# Design review: a minibinder against a Rhodocyclales four helix bundle protein

Target, a four helix bundle protein from Rhodocyclales: MRKKSSRSPRLVAKLLPPMQHCRLVIGPRIHLDLLLAGSFDFAYVCSVAGLLNVAGSAAYHKGHREVQAEIHKGQYVVLRLIENARGPDETEALVIRDALNVADRWLVAQDTLILAKAINSCERESAYLKQVLSPRLSNS

Starting binder: MTKEEKLKQERAKILKAAKEIIKEIEEEVEKVKDEKEKERLEEEIYFLRLGLLIVLQEHQEEMEEVKKKKKKKKKK

Structure prediction before any mutation:
Amino acid sequence: MRKKSSRSPRLVAKLLPPMQHCRLVIGPRIHLDLLLAGSFDFAYVCSVAGLLNVAGSAAYHKGHREVQAEIHKGQYVVLRLIENARGPDETEALVIRDALNVADRWLVAQDTLILAKAINSCERESAYLKQVLSPRLSNS
Amino acid sequence: MTKEEKLKQERAKILKAAKEIIKEIEEEVEKVKDEKEKERLEEEIYFLRLGLLIVLQEHQEEMEEVKKKKKKKKKK
């Protein structure tokens, strides 16, 4: 664990409404199919990343390390697509789809409190990255 | 420079900076002999990747909001 010090959790309710939950699950699969069929679209890649980010963060905080690791395989591929500004090939799409399936199945088994905690964790992790990047962005 | 162009430039800077930091840690992993330290560095790489994906997602949401405001202005 990178950090075991206390953090003040903050609840952000982006995933609490059922309609947003459905969009988080259904949308990424549609967007992955569109990426596989066409050229790179950053919005589609970020949609795919959204489910993986929430599920991966939640699995980490719940101590479900095998689930986290499987989701991470998909996150890594998604990041490579972003870095190279390209869509996936068929093998890459299978890796991402497997990660989406793991994330979806795992999240369905979780209560709504874990989803809220996952959103707060994602906010903390984005803040942490911004802090880490700050010295390098200041030199730009 | 338009607001959209500024946001795209910012995204490129974030990607470049994050890639450099992650690469530095990946190179350190290749040097380390202690398995416990190697595991710690690999966990740090995971969190940097997670944070990067979340920041990029947040940035994309901001880009979409800028596009929405631009369309509303053109309707007037």

All structures and binding outcomes here were predicted by a computational model, not measured.

## The contacts at target Leu79 and Arg136

The first mutant had isoleucine in place of Leu53, on the binder's second helix. The takeaway was that predicted binding deteriorated. Leucine had rested against target Asn53, Gln75 and Leu79, while isoleucine kept only the latter two. Branching closer to the backbone may have suited this site less well. The starting design remained the current lead.

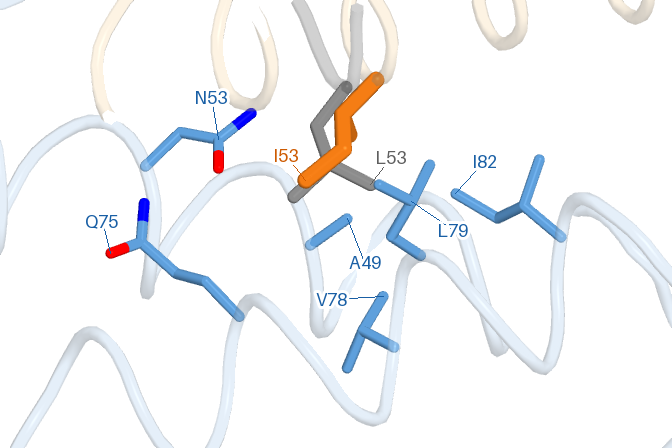
Isoleucine in place of binder Leu53 near target Asn53, Gln75 and Leu79, with the old side chain gray, the new one orange and target residues blue. Only one of the repeated predictions is pictured each time, with dashes for its possible hydrogen bonds; the text follows the consensus of the predictions, so the two can differ.

Following a change to glutamine in place of Glu20, on the binder's first helix, the complex showed essentially unchanged predicted binding. The salt bridge to target Arg136 gave way to a glancing contact, suggesting that this charge pair contributed little. The change was not kept.

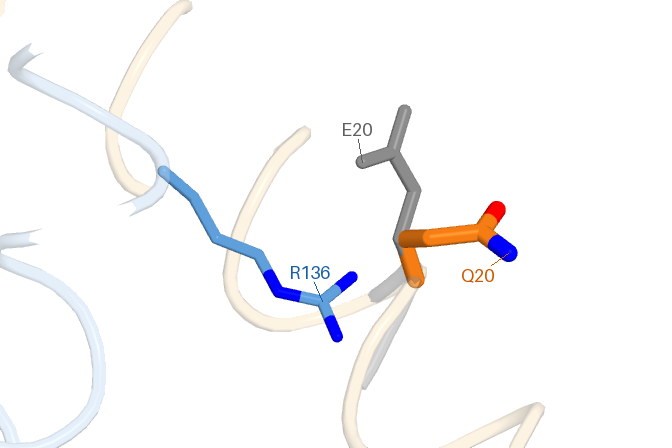
Glutamine in place of binder Glu20, beside target Arg136.

## Along the binder's second helix

The next mutant combined arginine in place of Leu52, leucine in place of Ile54, aspartate in place of Glu58 and glutamine in place of Glu61. Versus the current lead, it was predicted to bind far worse. The model could not place it reliably, so its contacts were unknown. Leu52 had lain against target Leu79 and Leu129, a poor environment for a charge, and the shorter aspartate might not have reached target Ser126 and Lys130 as Glu58 had. Neither suspicion was tested alone.

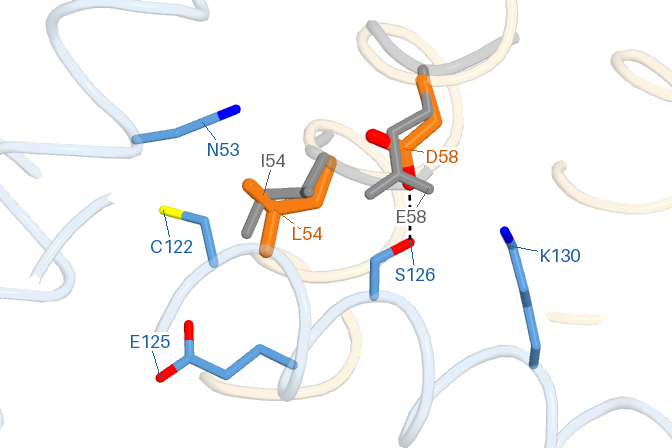
Leucine in place of binder Ile54 and aspartate in place of Glu58, near target Cys122, Ser126 and Lys130.

For tyrosine in place of binder Gln57, the verdict was weaker predicted binding. The ring met target Cys46 and Gly50, but the hydrogen bond to target Asn53 disappeared, and binder Gln60 came away from target Phe42. A slim, polar side chain seemed the better fit.

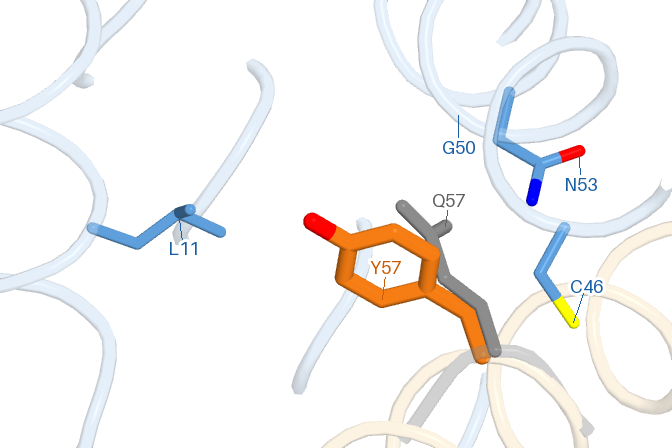
Tyrosine in place of binder Gln57, near target Cys46, Gly50 and Asn53.

With tryptophan in place of binder Tyr46, modelled binding stayed about the same. The larger ring held on to target His72 but lost Gln68, while binder Leu50 picked up target Ser57. The site apparently tolerated either aromatic residue, and tyrosine stayed.

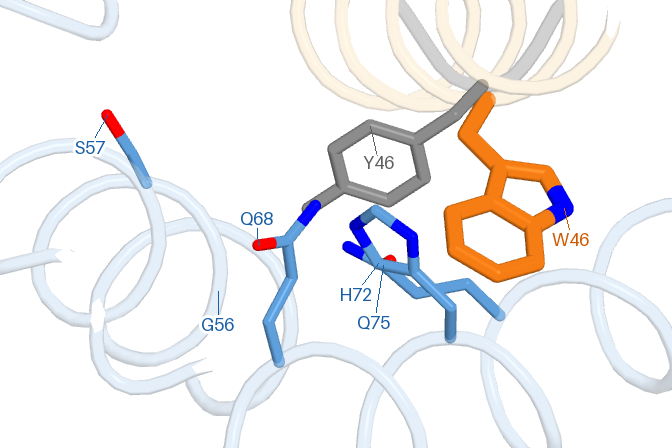
Tryptophan in place of binder Tyr46, near target Gln68, His72 and Gln75.

Compared with the current lead, alanine in place of binder Gly51 was expected to bind worse. Glycine had only brushed target Glu125, Ser126 and Leu129. The added methyl group pressed against Glu125 and Leu129, while binder Leu48 and Leu56 lost target Val132 and Phe42, respectively. Although alanine usually favors a helix, here it may have held the two surfaces apart.

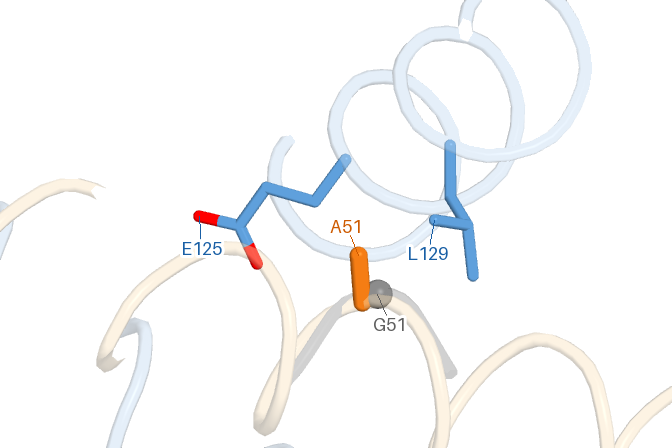
Alanine in place of binder Gly51, facing target Glu125 and Leu129.

## Around target Phe42 and Ile82

Lysine in place of Arg11, on the binder's first helix, made predicted binding deteriorate. Both side chains lay against target Phe42, so the contacts did not explain the loss. Arginine's flat guanidinium group may simply have suited an aromatic partner better.

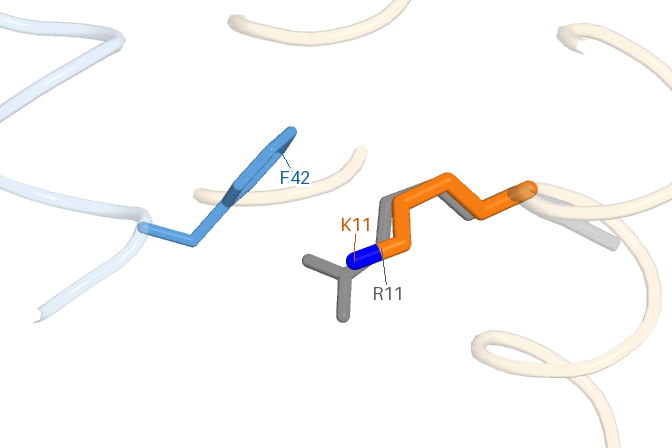
Lysine in place of binder Arg11, beside target Phe42.

Following the change to phenylalanine in place of binder Leu53, the complex showed severely impaired predicted binding. The ring kept leucine's partners and also reached target Ala49, Val78 and Ile82, yet binder Ile54 lost target Asn53 and binder Leu56 lost target Phe42. Together with the isoleucine result, this suggested a site particular about shape, where extra bulk disturbed neighboring contacts.

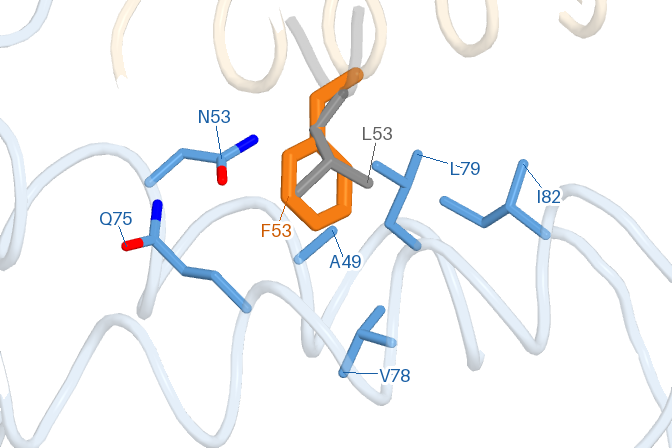
Phenylalanine in place of binder Leu53, among target Ala49, Asn53, Gln75, Val78, Leu79 and Ile82.

## The rim and center of the interface

Another mutant carried methionine in place of both Lys13 and Ile14, arginine in place of Glu24 and aspartate in place of Glu44. Versus the current lead, it was predicted to bind worse. Both methionines settled against target Leu137, and Met14 also met Leu133. However, Arg24 and Asp44 found no stable partner, binder Ile21 lost target Val132 and Leu133, and the salt bridges from binder positions 20 and 24 to target Arg136 vanished. Repulsion between Arg24 and that arginine was plausible, but no change was isolated.

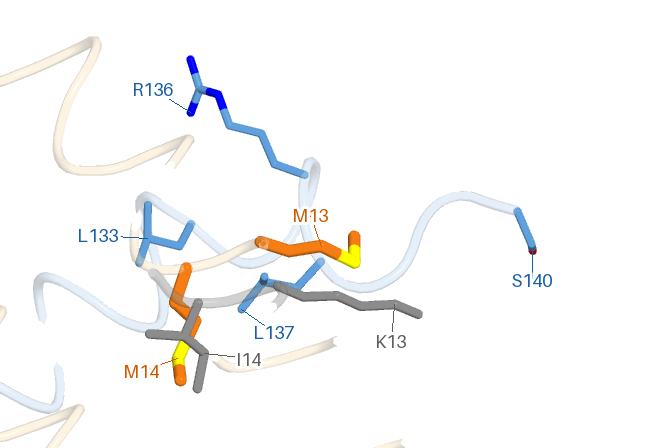
Methionine in place of binder Lys13 and Ile14, near target Leu133, Arg136 and Leu137.

The takeaway for glutamine in place of binder Glu61, this time alone, was that predicted binding held steady. Neither residue engaged the target consistently, which made this change an unlikely cause of the earlier combined mutant's large loss. It was not adopted.

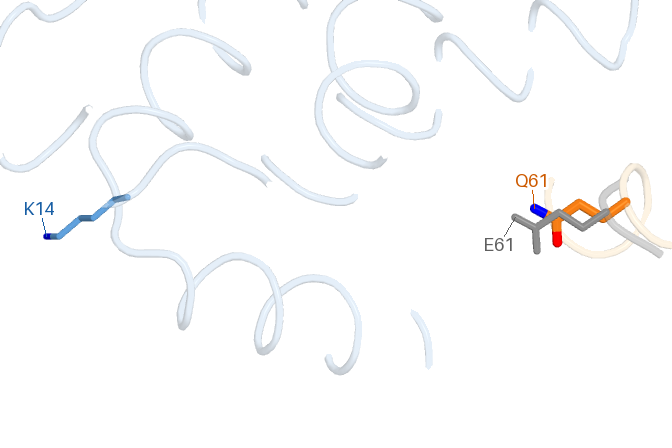
Glutamine in place of binder Glu61, with target Lys14.

With leucine in place of Ala17, glutamine in place of Glu20, asparagine in place of Leu53 and histidine in place of Gln57, the complex showed greatly impaired predicted binding. No trustworthy arrangement emerged to inspect. Gln20 had been about neutral alone, whereas binder positions 53 and 57 had both proved sensitive. A polar asparagine facing target Leu79 was a reasonable suspect, though unproven.

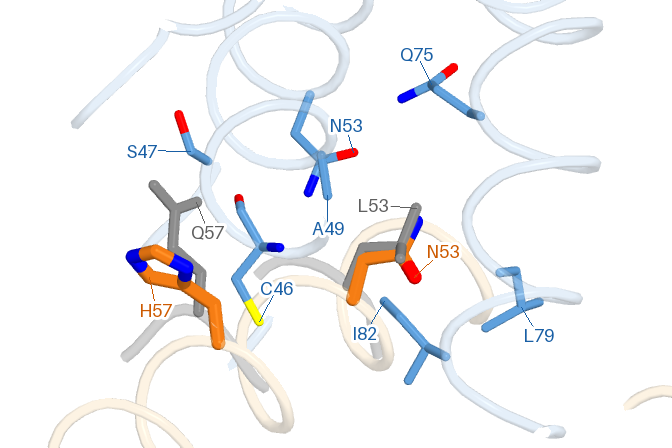
Asparagine in place of binder Leu53 and histidine in place of Gln57, near target Cys46, Asn53, Gln75 and Leu79.

## The surface around target Leu133

Against the current lead, phenylalanine in place of binder Ile14 was predicted to bind better. Isoleucine had only grazed target Leu133 and Leu137, while the ring lay against both and extended to Leu129 and Lys130. Binder Ala17 shifted from target Arg136 to Leu133, and binder Tyr46 gained a hydrogen bond to target Gln75. Filling an underused hydrophobic patch probably outweighed the contacts lost at target Val132. This mutant became the current lead.

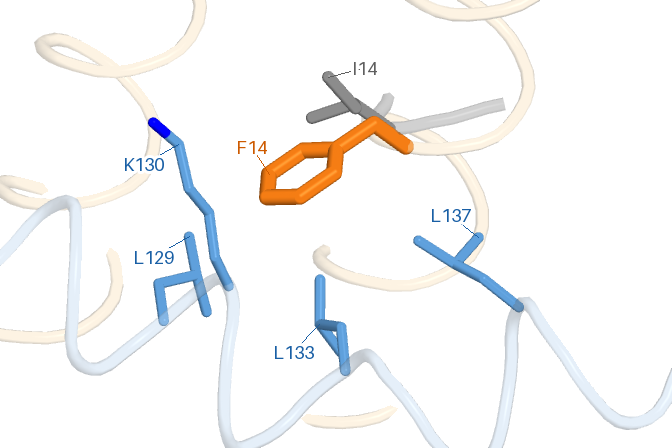
Phenylalanine in place of binder Ile14, among target Leu129, Lys130, Leu133 and Leu137.

For asparagine in place of Arg11, tryptophan in place of Ala17, methionine in place of Glu43 and tyrosine in place of Arg49, the result was a sharp fall in predicted binding. Trp17 added contact with target Arg136, but Asn11 scarcely reached target Phe42, and Met43 touched target Tyr60 without glutamate's hydrogen bond. Tyr49 kept target Leu79 while giving up Tyr76 and the hydrogen bond to His72. The loss of either arginine could have mattered, but the effects could not be separated.

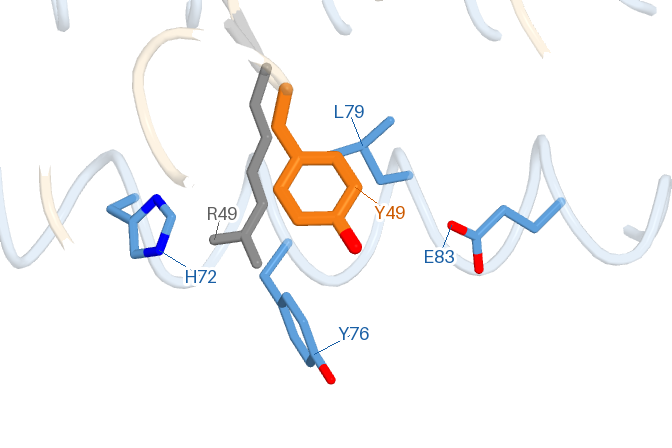
Tyrosine in place of binder Arg49, near target His72, Tyr76, Leu79 and Glu83.

After alanine was put in place of binder Lys13, modelled binding was roughly unchanged. Each residue only skimmed target Leu137, so the long side chain appeared dispensable. The current lead kept its lysine.

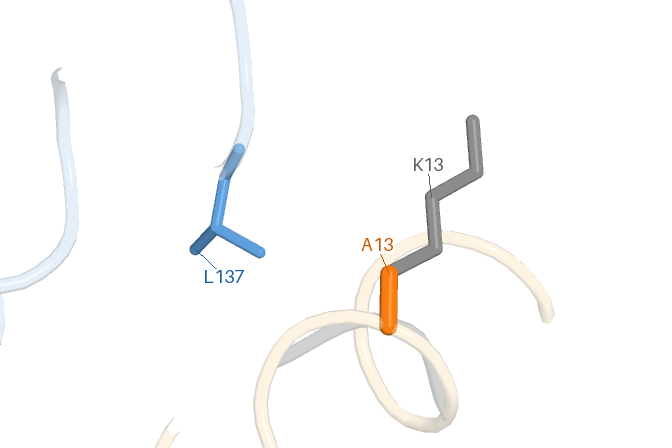
Alanine in place of binder Lys13, beside target Leu137.

## The flanks at target Ser126 and His72

A further mutant had arginine in place of Lys23, aspartate in place of Glu43, threonine in place of Ile54 and alanine in place of Val55. Versus the current lead, it was predicted to bind better. Position 23 stayed clear of the target, while Asp43 traded a hydrogen bond with target Tyr60 for a salt bridge with Arg65. Thr54 kept target Cys122 and Ser126 but released Asn53, and Ala55 only lightly met target Ser126 and Lys130. Binder Leu50 gained target Cys122, although Phe14 lost target Leu137. Smaller side chains may have let the helix seat more comfortably, but no single change could be credited. All were carried into the new current lead.

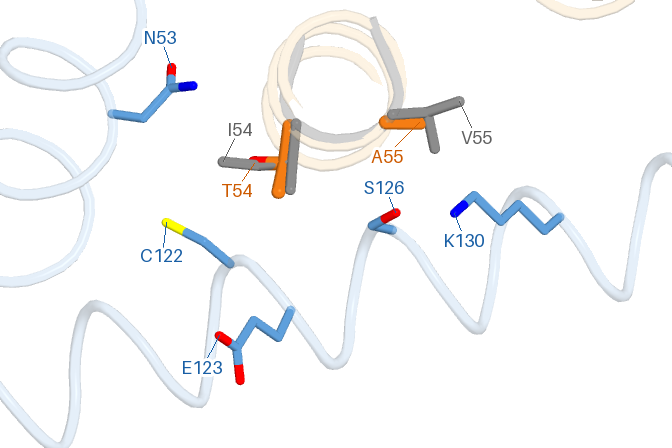
Threonine in place of binder Ile54 and alanine in place of Val55, near target Cys122, Ser126 and Lys130.

For threonine in place of both Leu15 and Arg49, with phenylalanine in place of both Ala18 and Tyr46, the takeaway was much poorer predicted binding. Thr15 still touched target Glu83, and Phe18 gained target Leu79 and Leu129. Phe46, lacking a hydroxyl, lost the hydrogen bond to target Gln75. Thr49 still hydrogen-bonded to target His72 but no longer reached Tyr76 or Leu79. Crowding at position 18 or the shorter reach at 49 might have been responsible, and the mutant was dropped.

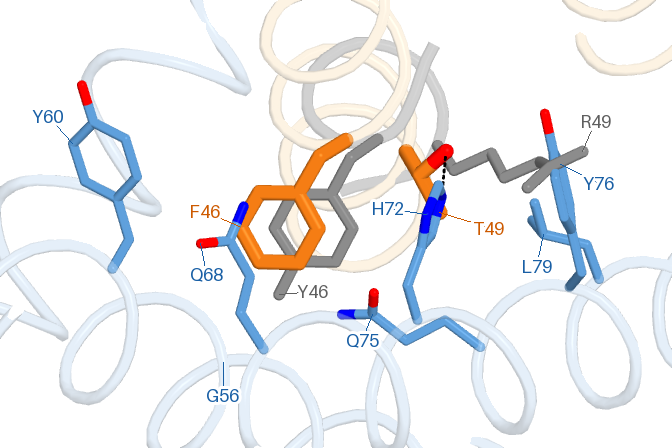
Phenylalanine in place of binder Tyr46 and threonine in place of Arg49, near target His72, Gln75, Tyr76 and Leu79.

## What this target wants

The best design carried Phe14, Arg23, Asp43, Thr54 and Ala55. It was predicted to bind far better than the starting binder, with a confidently modelled interface.

Final binder: MTKEEKLKQERAKFLKAAKEIIREIEEEVEKVKDEKEKERLEDEIYFLRLGLLTALQEHQEEMEEVKKKKKKKKKK

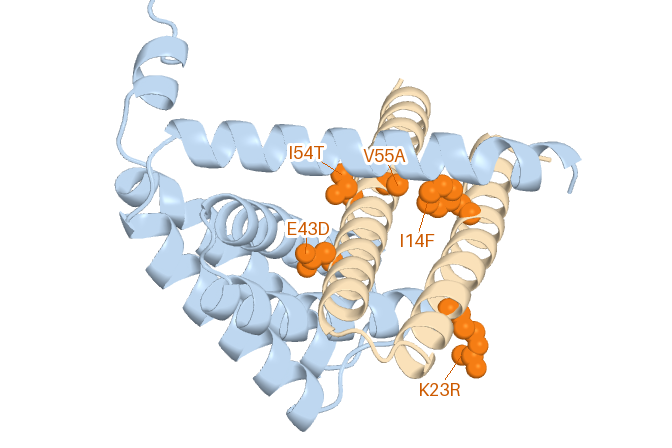
The final complex, with the target pale blue, the binder pale orange and side chains that differ from the start as orange spheres.

The predictions favored a closely fitted second helix. Binder Leu53, against target Asn53, Gln75 and Leu79, was preferred to both isoleucine and phenylalanine. Glycine was preferred to alanine at position 51, and glutamine to tyrosine at 57. Binder Phe47, Leu50, Leu52 and Leu56 supplied further hydrophobic contact, though none was tested alone. The smaller Thr54 and Ala55 were favored as part of a set that included Asp43, opposite target Arg65.

On the first helix, the predictions favored an aromatic ring at position 14, against target Leu129, Lys130 and Leu133, and arginine at position 11, against target Phe42. Back on the second helix, tyrosine or tryptophan served at position 46, beside target His72. Arg49, spanning target His72, Tyr76 and Leu79, and Glu58, paired with target Ser126 and Lys130, looked worth keeping, although they were altered only in combinations. Binder positions 13, 20 and 61 tolerated the changes tried singly.

The models argued against added bulk at binder positions 51, 53 and 57 and, less directly, against charged or polar residues at 52 and 53. Touching more of the target was no guarantee of stronger predicted binding: a larger side chain seemed to help only where there was room for it.